Student: The target is an Rrf2 family transcriptional regulator from Spirochaetaceae, possibly just one domain of it: MNISTKTRYGFRLMIYLGLNHSENGSIQLGEIADKENISFKYLEKIVQMLKRSGLVSVKRGPKGGYRLMRPAENILLLDIYECLEGSSSVIGCVDNDMCDQNSSCTTISLWRGLTDVIKNFFSTQTLADIISEYQDKNHMFYI

The starting binder is a nanobody: DVQLQASGGGSVQAGGSLRLSCVASQNISSFKGMGWYRQVPGSQRERVALIAGVIILYAGSVEGRFTISRDNAKNSIYLQMNNLKPEDSAVYYCRAMKDGFYWGQGTQVTVSS

Modelled complex:
């Protein structure tokens, strides 16, 4: 399994939005780019994918910016992962049953099993879960 | 639909142990996962432990001291809490992941120094 730079930065973007979420505000992309040390242009690409998938929303105007489309506790890690990678399968043929070689039937149950573990791992965790763990570690360091 | 009943909280001195139980109203073998969370007043709930299939995760602050386990026959998960510290004092909640998230009522854990 390969985790792209796009996906890693997308998770960092989503965590930043959740950590800095306020009921009355949105976060400008330039702020995120500066704080996370990610190029603005690359972050624009990522945020557009997240917006199309319904994970973030944009607010126009002088106080505009980006925010989570729904509470972090209602955003699965799987939602973020699949938005940015397009598939959570270990091997592409597992998703579409396109393995047509003699050995594919013999080993497909193995790869399907691994795929199910990965999907279960991501689908049982929310953005709030990882934000909470991050805050817990930070409180230990600063208290 | 899914009801969770957490129990086993109480007061204990630092260094002591407690065992929390969470009983589900449905067969937990069909759940995607279950976990324990805790909340100190004025803070958000934090994940303490997760069991999802063969995957078990712990918060760093409790790793090595707490053990989550599951008994499908009793529709239950447990949290064995050893070497308790005053900072473990909180209301503990169980959460089930099925077709959505379901929370149990909390059980208070108080650790005195």
């Amino acid at each position: 399994m390969n985790i792209s730079t796009k996906t890693r930065y997308g998770f960092r973007l989503m965590i930043y939005l959740g950590l800095n979420h306020s009921e009355n505000g949105s976060i400008q992309l330039g702020e995120i780019a500066d704080k996370e040390n990610i190029s603005f242009k690359y972050l624009e690409k990522i945020v557009q994918m997240l917006k199309r998938s319904g994970l973030v929303s944009v607010k126009r105007g002088p106080k505009g910016g980006y925010r989570l489309m729904r509470p972090a506790e209602n955003i699965l890690l799987l939602d973020i992962y699949e938005c940015l990678e397009g598939s959570s399968s270990v091997i592409g043929c597992v998703d579409n049953d396109m393995c047509d070689q003699n050995s594919s039937c013999t080993t497909i149950s193995l790869w399907r099993g691994l795929t199910d573990v990965i999907k279960n791992f991501f689908s049982t965790q929310t953005l709030a879960d990882i934000i909470s763990e991050y805050q817990d570690k930070n409180h230990m360091f600063y208290i | 639909d899914v009801q969770l009943q957490a129990s086993g909280g109480g007061s204990v001195q630092a260094g002591g142990s407690l065992r929390l139980s969470c009983v589900a109203s449905q067969n937990i073998s069909s759940f995607k996962g279950m976990g324990w969370y805790r909340q100190v007043p004025g803070s958000q709930r934090e994940r303490v432990a997760l069991i999802a299939g063969v995957i078990i995760l712990y918060a760093g602050s409790v790793e090595g001291r707490f053990t989550i386990s599951r008994d499908n026959a009793k529709n239950s998960i447990y949290l064995q809490m050893n070497n308790l510290k005053p900072e473990d004092s909180a209301v503990y909640y169980c959460r089930a992941m099925k077709d959505g998230f379901y929370w149990g009522q909390g059980t208070q854990v108080t650790v005195s120094s």

How does it sit on the target?

Tutor: The structures and the shifts in binding all come from computation, not measurement. Numbering runs sequentially along each chain, without an antibody scheme.

In the binder's CDR2, L50 rests on target Q125, A52 on T124 and I55 on F121. In CDR3, M97 lies against target T124 and F101 against L76 and T126, while R95 reaches T124 and D129. K32 in CDR1 makes a backbone hydrogen bond to target N120, and framework residues Y37 and R47 both meet target D129.

Student: True or false: with R95I, the binder is predicted to bind less well than the starting design.

Tutor: True, predicted binding falls. Binder R95 forms a salt bridge with target D129 and a hydrogen bond to the T124 backbone. Isoleucine's side chain can make neither, which may be why the mutant has no reliable placement.

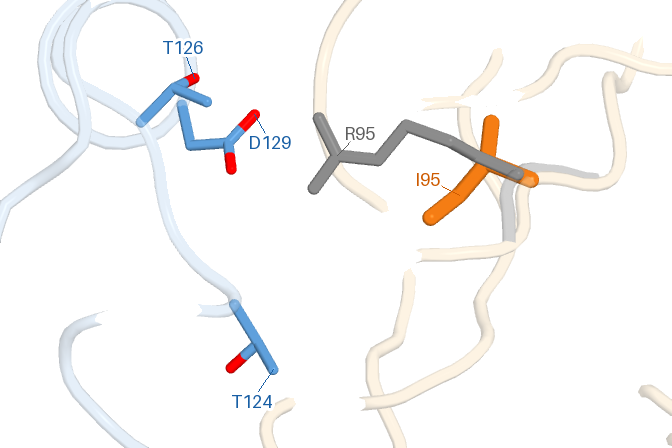
R95I laid onto the earlier pose near target T124, T126 and D129, with the old side chain gray, the new one orange and target residues blue. Each close-up shows one of several predicted models, with close polar atoms joined by dashes; the text counts only contacts that most of the models share.

Student: Would dropping L50F mean missing a better predicted binder?

Tutor: No, predicted binding declines. Binder L50 rests against target Q125, and with phenylalanine the binding arrangement becomes uncertain. The ring may fit poorly where leucine sits. The starting design remains the running best.

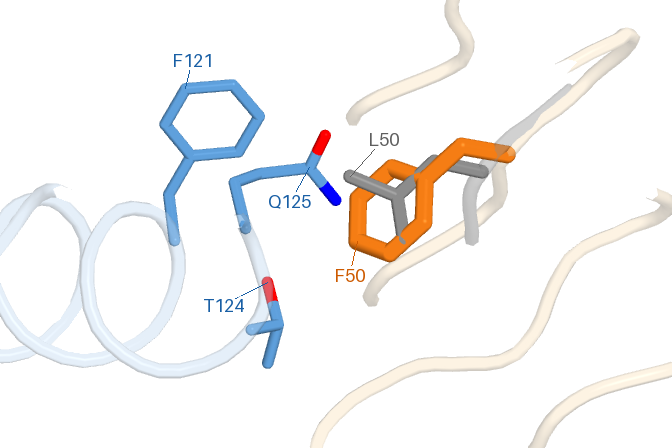
L50F beside target F121, T124 and Q125.

Student: Does M97F impair predicted binding?

Tutor: No, it improves predicted binding. Methionine touches target T124, whereas phenylalanine covers both T124 and L76, plausibly burying more nonpolar surface under its flat ring.

Other contacts shift too. Binder R45 gains a salt bridge to target E73, R95 trades the T124 backbone for that of E73, L50 moves from Q125 to T124, and K32 loses its bond to N120. This mutant becomes the running best.

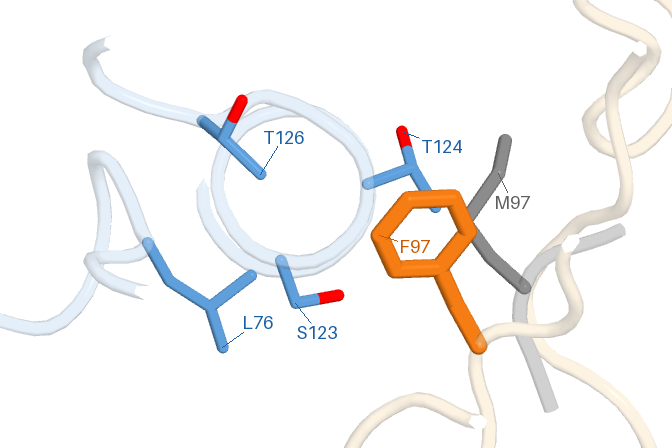
M97F among target L76, S123, T124 and T126.

Student: What is your verdict on R95L: a help, a hindrance or neither?

Tutor: A large predicted hindrance. In the running best, binder R95 hydrogen-bonds to target N74 and the E73 backbone. Leucine has no side-chain donor to replace those bonds, and no convincing complex emerges.

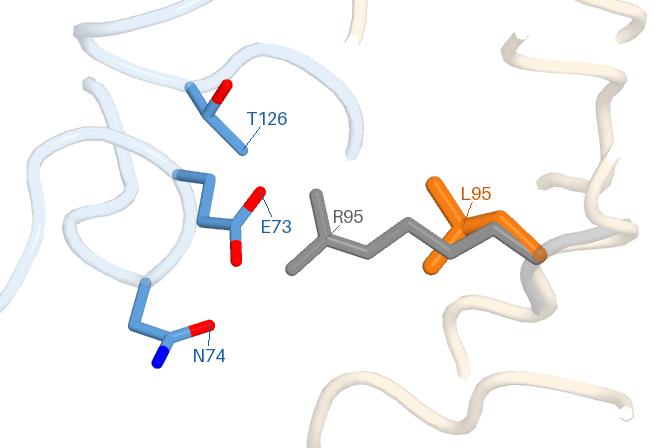
R95L laid onto the earlier pose near target E73, N74 and T126.

Student: Sort L50H into one of three bins: stronger, weaker or unchanged.

Tutor: Much weaker, by prediction. Binder L50 now lies against target T124, whose methyl group suits a nonpolar neighbor. Histidine is flatter and more polar, probably a poorer match, though where this mutant sits is unclear.

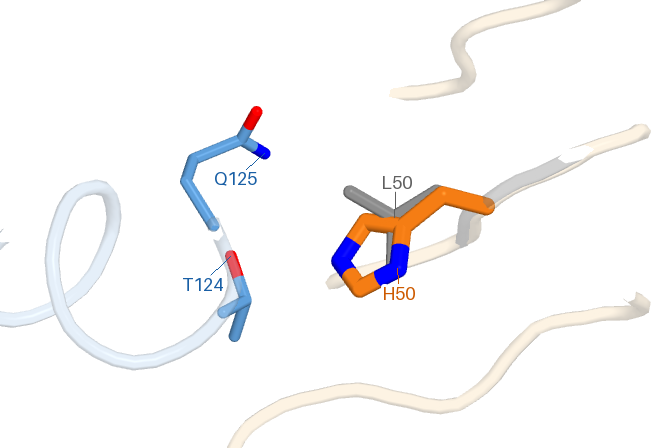
L50H overlaid on the earlier pose beside target T124 and Q125.

Student: True or false: with F97H, predicted binding falls below that of the running best.

Tutor: True, it is expected to bind far less well. Binder F97 spans target L76 and T124, while the histidine mutant cannot be placed with confidence. A ring alone seems insufficient, and phenylalanine's size and hydrophobicity may both matter.

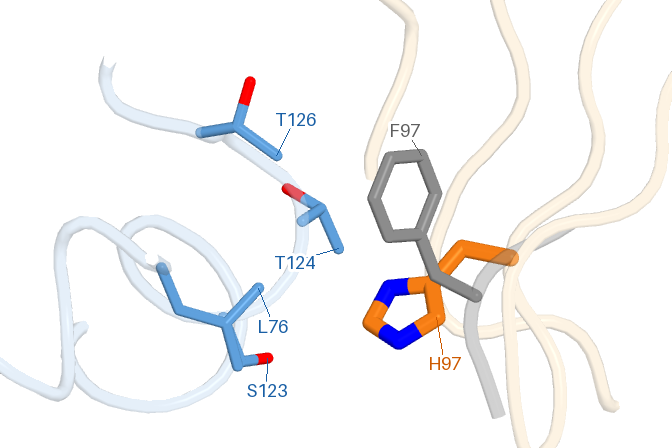
F97H with target L76, S123, T124 and T126.

Student: If I leave R95Q off the panel, do I miss a better predicted binder?

Tutor: No, modelled binding drops steeply. Glutamine can donate hydrogen bonds, as binder R95 does to target E73 and N74, but it is shorter and uncharged. The mutant has no dependable pose, suggesting that polarity alone is too little.

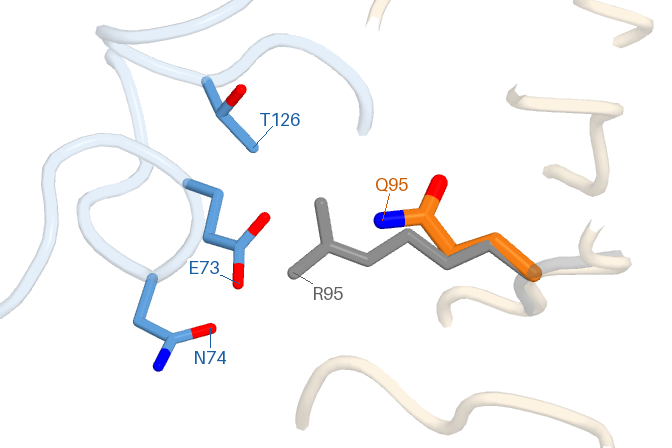
R95Q laid onto the earlier pose by target E73, N74 and T126.

Student: Does R95S impair binding in the model?

Tutor: Yes, predicted binding is severely impaired. Serine's hydroxyl probably falls well short of target E73 and N74, which arginine reaches, and the binder's position is left uncertain.

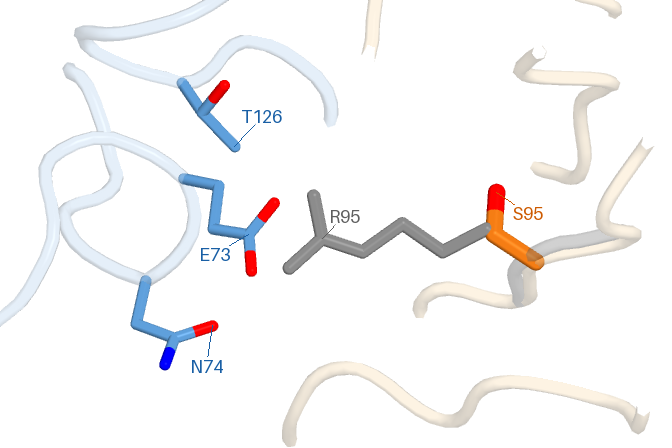
R95S overlaid on the earlier pose near target E73, N74 and T126.

Student: Is L57H a help, a hindrance or neither?

Tutor: A predicted hindrance. Binder L57, in CDR2, leans on target F121, while histidine hydrogen-bonds to target E133 instead. Binder K32 regains its bond to N120, but R45 loses its salt bridge to E73. The added bonds apparently fail to repay those losses. The running best still carries only M97F.

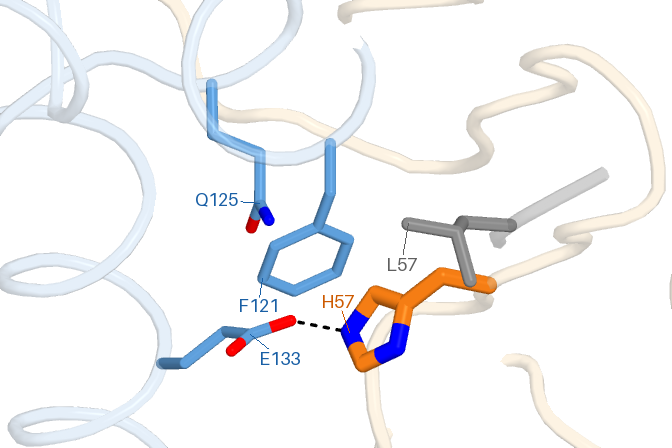
L57H with target F121, Q125 and E133.

Student: Which bin takes F101M: stronger, weaker or unchanged?

Tutor: Stronger, in the prediction. Both side chains touch target N74 and L76, so the local contacts don't explain the gain. Flexible methionine may let the binder settle better, and binder K32 does recover its backbone hydrogen bond to target N120. F101M joins M97F in the running best.

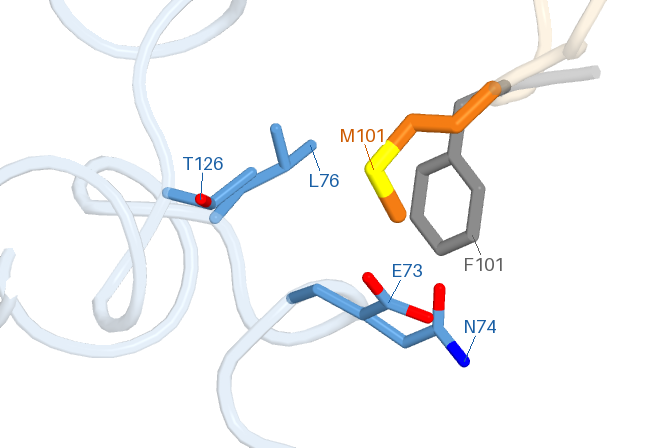
F101M beside target E73, N74, L76 and T126.

Student: True or false: F97R leaves the binder with poorer predicted binding.

Tutor: True, the prediction is far poorer. Binder F97 covers target L76 and T124, and arginine would bring a charge onto that largely nonpolar patch. That is a likely cost, though there is no trustworthy pose to inspect.

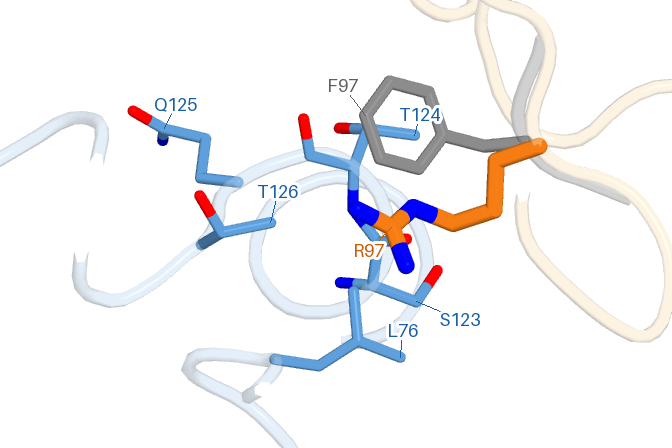
R97 of F97R laid onto the earlier pose near target L76 and S123 through T126.

Student: Would discarding A52S cost me a better predicted binder?

Tutor: No, it is expected to bind about the same. Serine keeps this CDR2 position's contact with target T124 and adds hydrogen bonds to N120 and T124. Binder L57 picks up target F121, while R45 loses its salt bridge to E73. These may cancel, especially since a hydroxyl gives up water to form new bonds. The change is not carried forward.

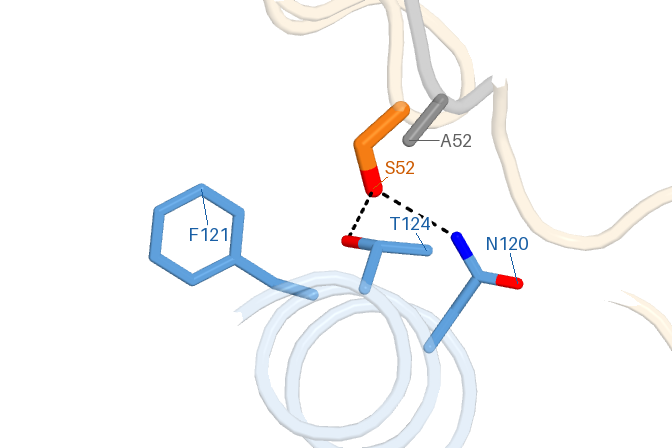
A52S with target N120, F121 and T124.

Student: Does G53I impair modelled binding?

Tutor: No, modelled binding improves. Binder G53 in CDR2 only grazes target N120, whereas isoleucine presses against it and makes a backbone hydrogen bond to it. Neighboring binder V54 also gains contact with target V117 and N120, plus its own backbone bond to N120. Replacing flexible glycine may steady the loop against this helix. The running best now includes G53I.

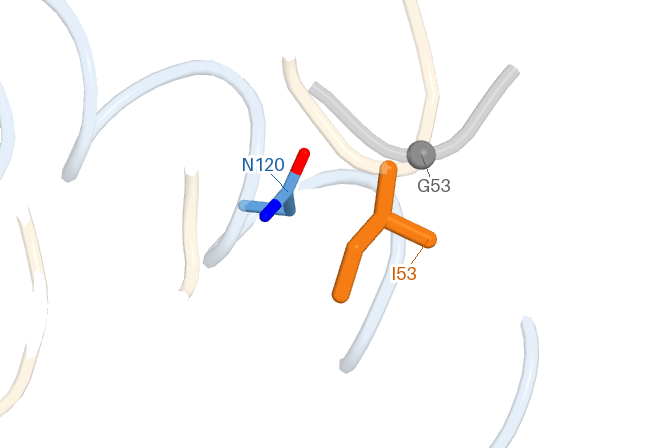
G53I beside target N120.

Student: Your verdict on F97Y: help, hindrance or neither?

Tutor: A major hindrance to predicted binding. Tyrosine adds just a hydroxyl to the binder ring lying on target L76 and T124, yet no reliable complex results. Perhaps that hydroxyl lacks room or a bonding partner.

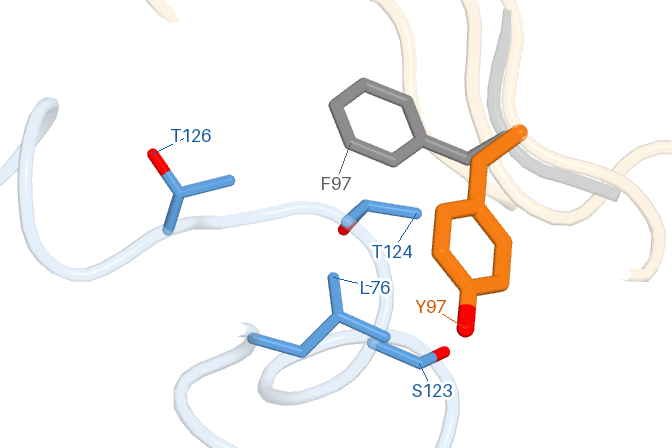
F97Y overlaid on the earlier pose among target L76, S123, T124 and T126.

Student: Sort L50M: stronger, weaker or unchanged?

Tutor: Much weaker, as computed. Methionine touches target T124 just as leucine does. Elsewhere, binder K32 loses its bond to target N120 and R45 its salt bridge to E73. Yet binder R47 gains a salt bridge to target E133, A52 and I55 meet N120, and E46 escapes the like charge of D136. This mixed exchange doesn't explain so large a fall.

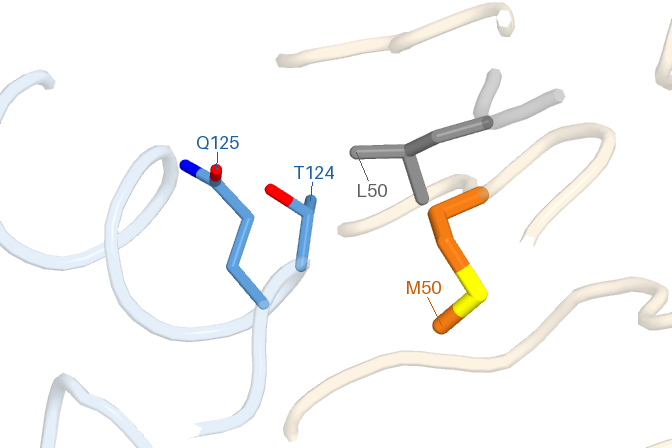
L50M beside target T124 and Q125.

Student: True or false: with L50Y, predicted binding no longer keeps up with the running best.

Tutor: True, it is predicted to fall far behind. Tyrosine may be too bulky for the spot where binder L50 meets target T124, although the mutant's placement is too doubtful to confirm that.

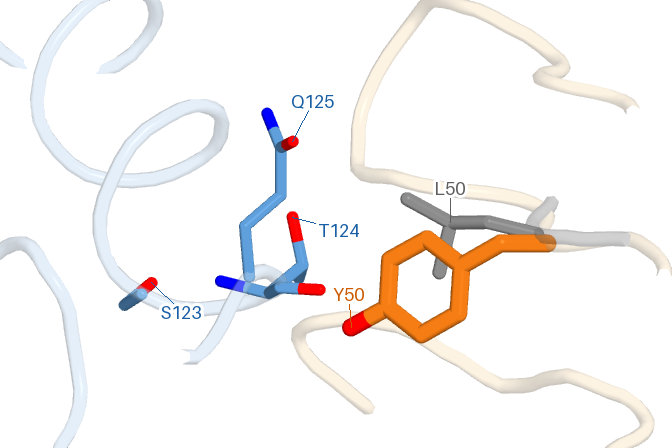
L50Y laid onto the earlier pose near target S123, T124 and Q125.

Student: If L50R comes off the panel, is a better predicted binder lost?

Tutor: No, computed binding declines sharply. A long, charged side chain replaces the leucine against target T124, and no clear binding arrangement remains. Since aromatic residues and methionine also lose ground here, leucine's compact, branched shape is probably what fits.

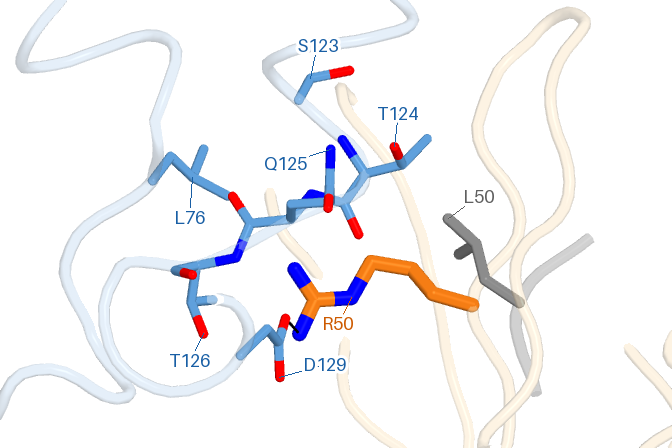
L50R with target L76, S123 through T126, and D129.

Student: Does R95L impair predicted binding now that F101M and G53I are present?

Tutor: Yes, predicted binding is greatly impaired. Arginine's hydrogen bonds to target E73 and N74 vanish, and leucine finds no lasting contact. Binder R45 also loses its salt bridge to target E73 and V54 its backbone bond to N120. A new salt bridge from binder R47 to target E133 apparently cannot compensate.

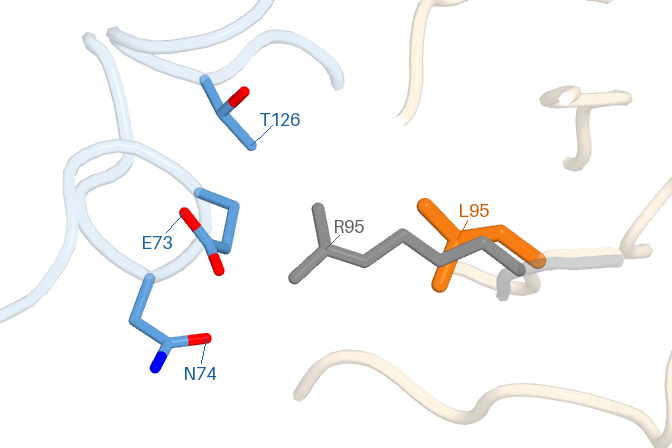
R95L near target E73, N74 and T126.

Student: Which design is best overall?

Tutor: The one carrying G53I, M97F and F101M. It is predicted to bind far better than the start, with a confidently modelled interface: DVQLQASGGGSVQAGGSLRLSCVASQNISSFKGMGWYRQVPGSQRERVALIAIVIILYAGSVEGRFTISRDNAKNSIYLQMNNLKPEDSAVYYCRAFKDGMYWGQGTQVTVSS

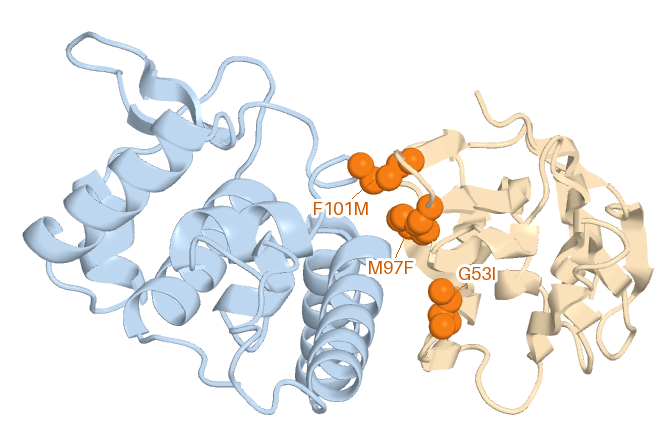
The final complex, with the target pale blue, the binder pale orange and side chains that differ from the start as orange spheres.

Student: So what does this target want from a binder?

Tutor: The predictions favor arginine at binder position 95, reaching target N74 and the E73 backbone, phenylalanine at 97 across L76 and T124, and leucine at 50 against T124. They also prefer methionine to phenylalanine at 101, beside target N74 and L76, and isoleucine to glycine at 53, where CDR2 bonds to N120. Binder position 52 accepts alanine or serine.

They disfavor shorter, uncharged side chains at 95, polar or charged groups at 97, histidine at 57, and every replacement tried at 50, even methionine. Extra hydrogen bonds alone do not ensure better predicted binding, so weigh each against the packing and salt bridges lost with it.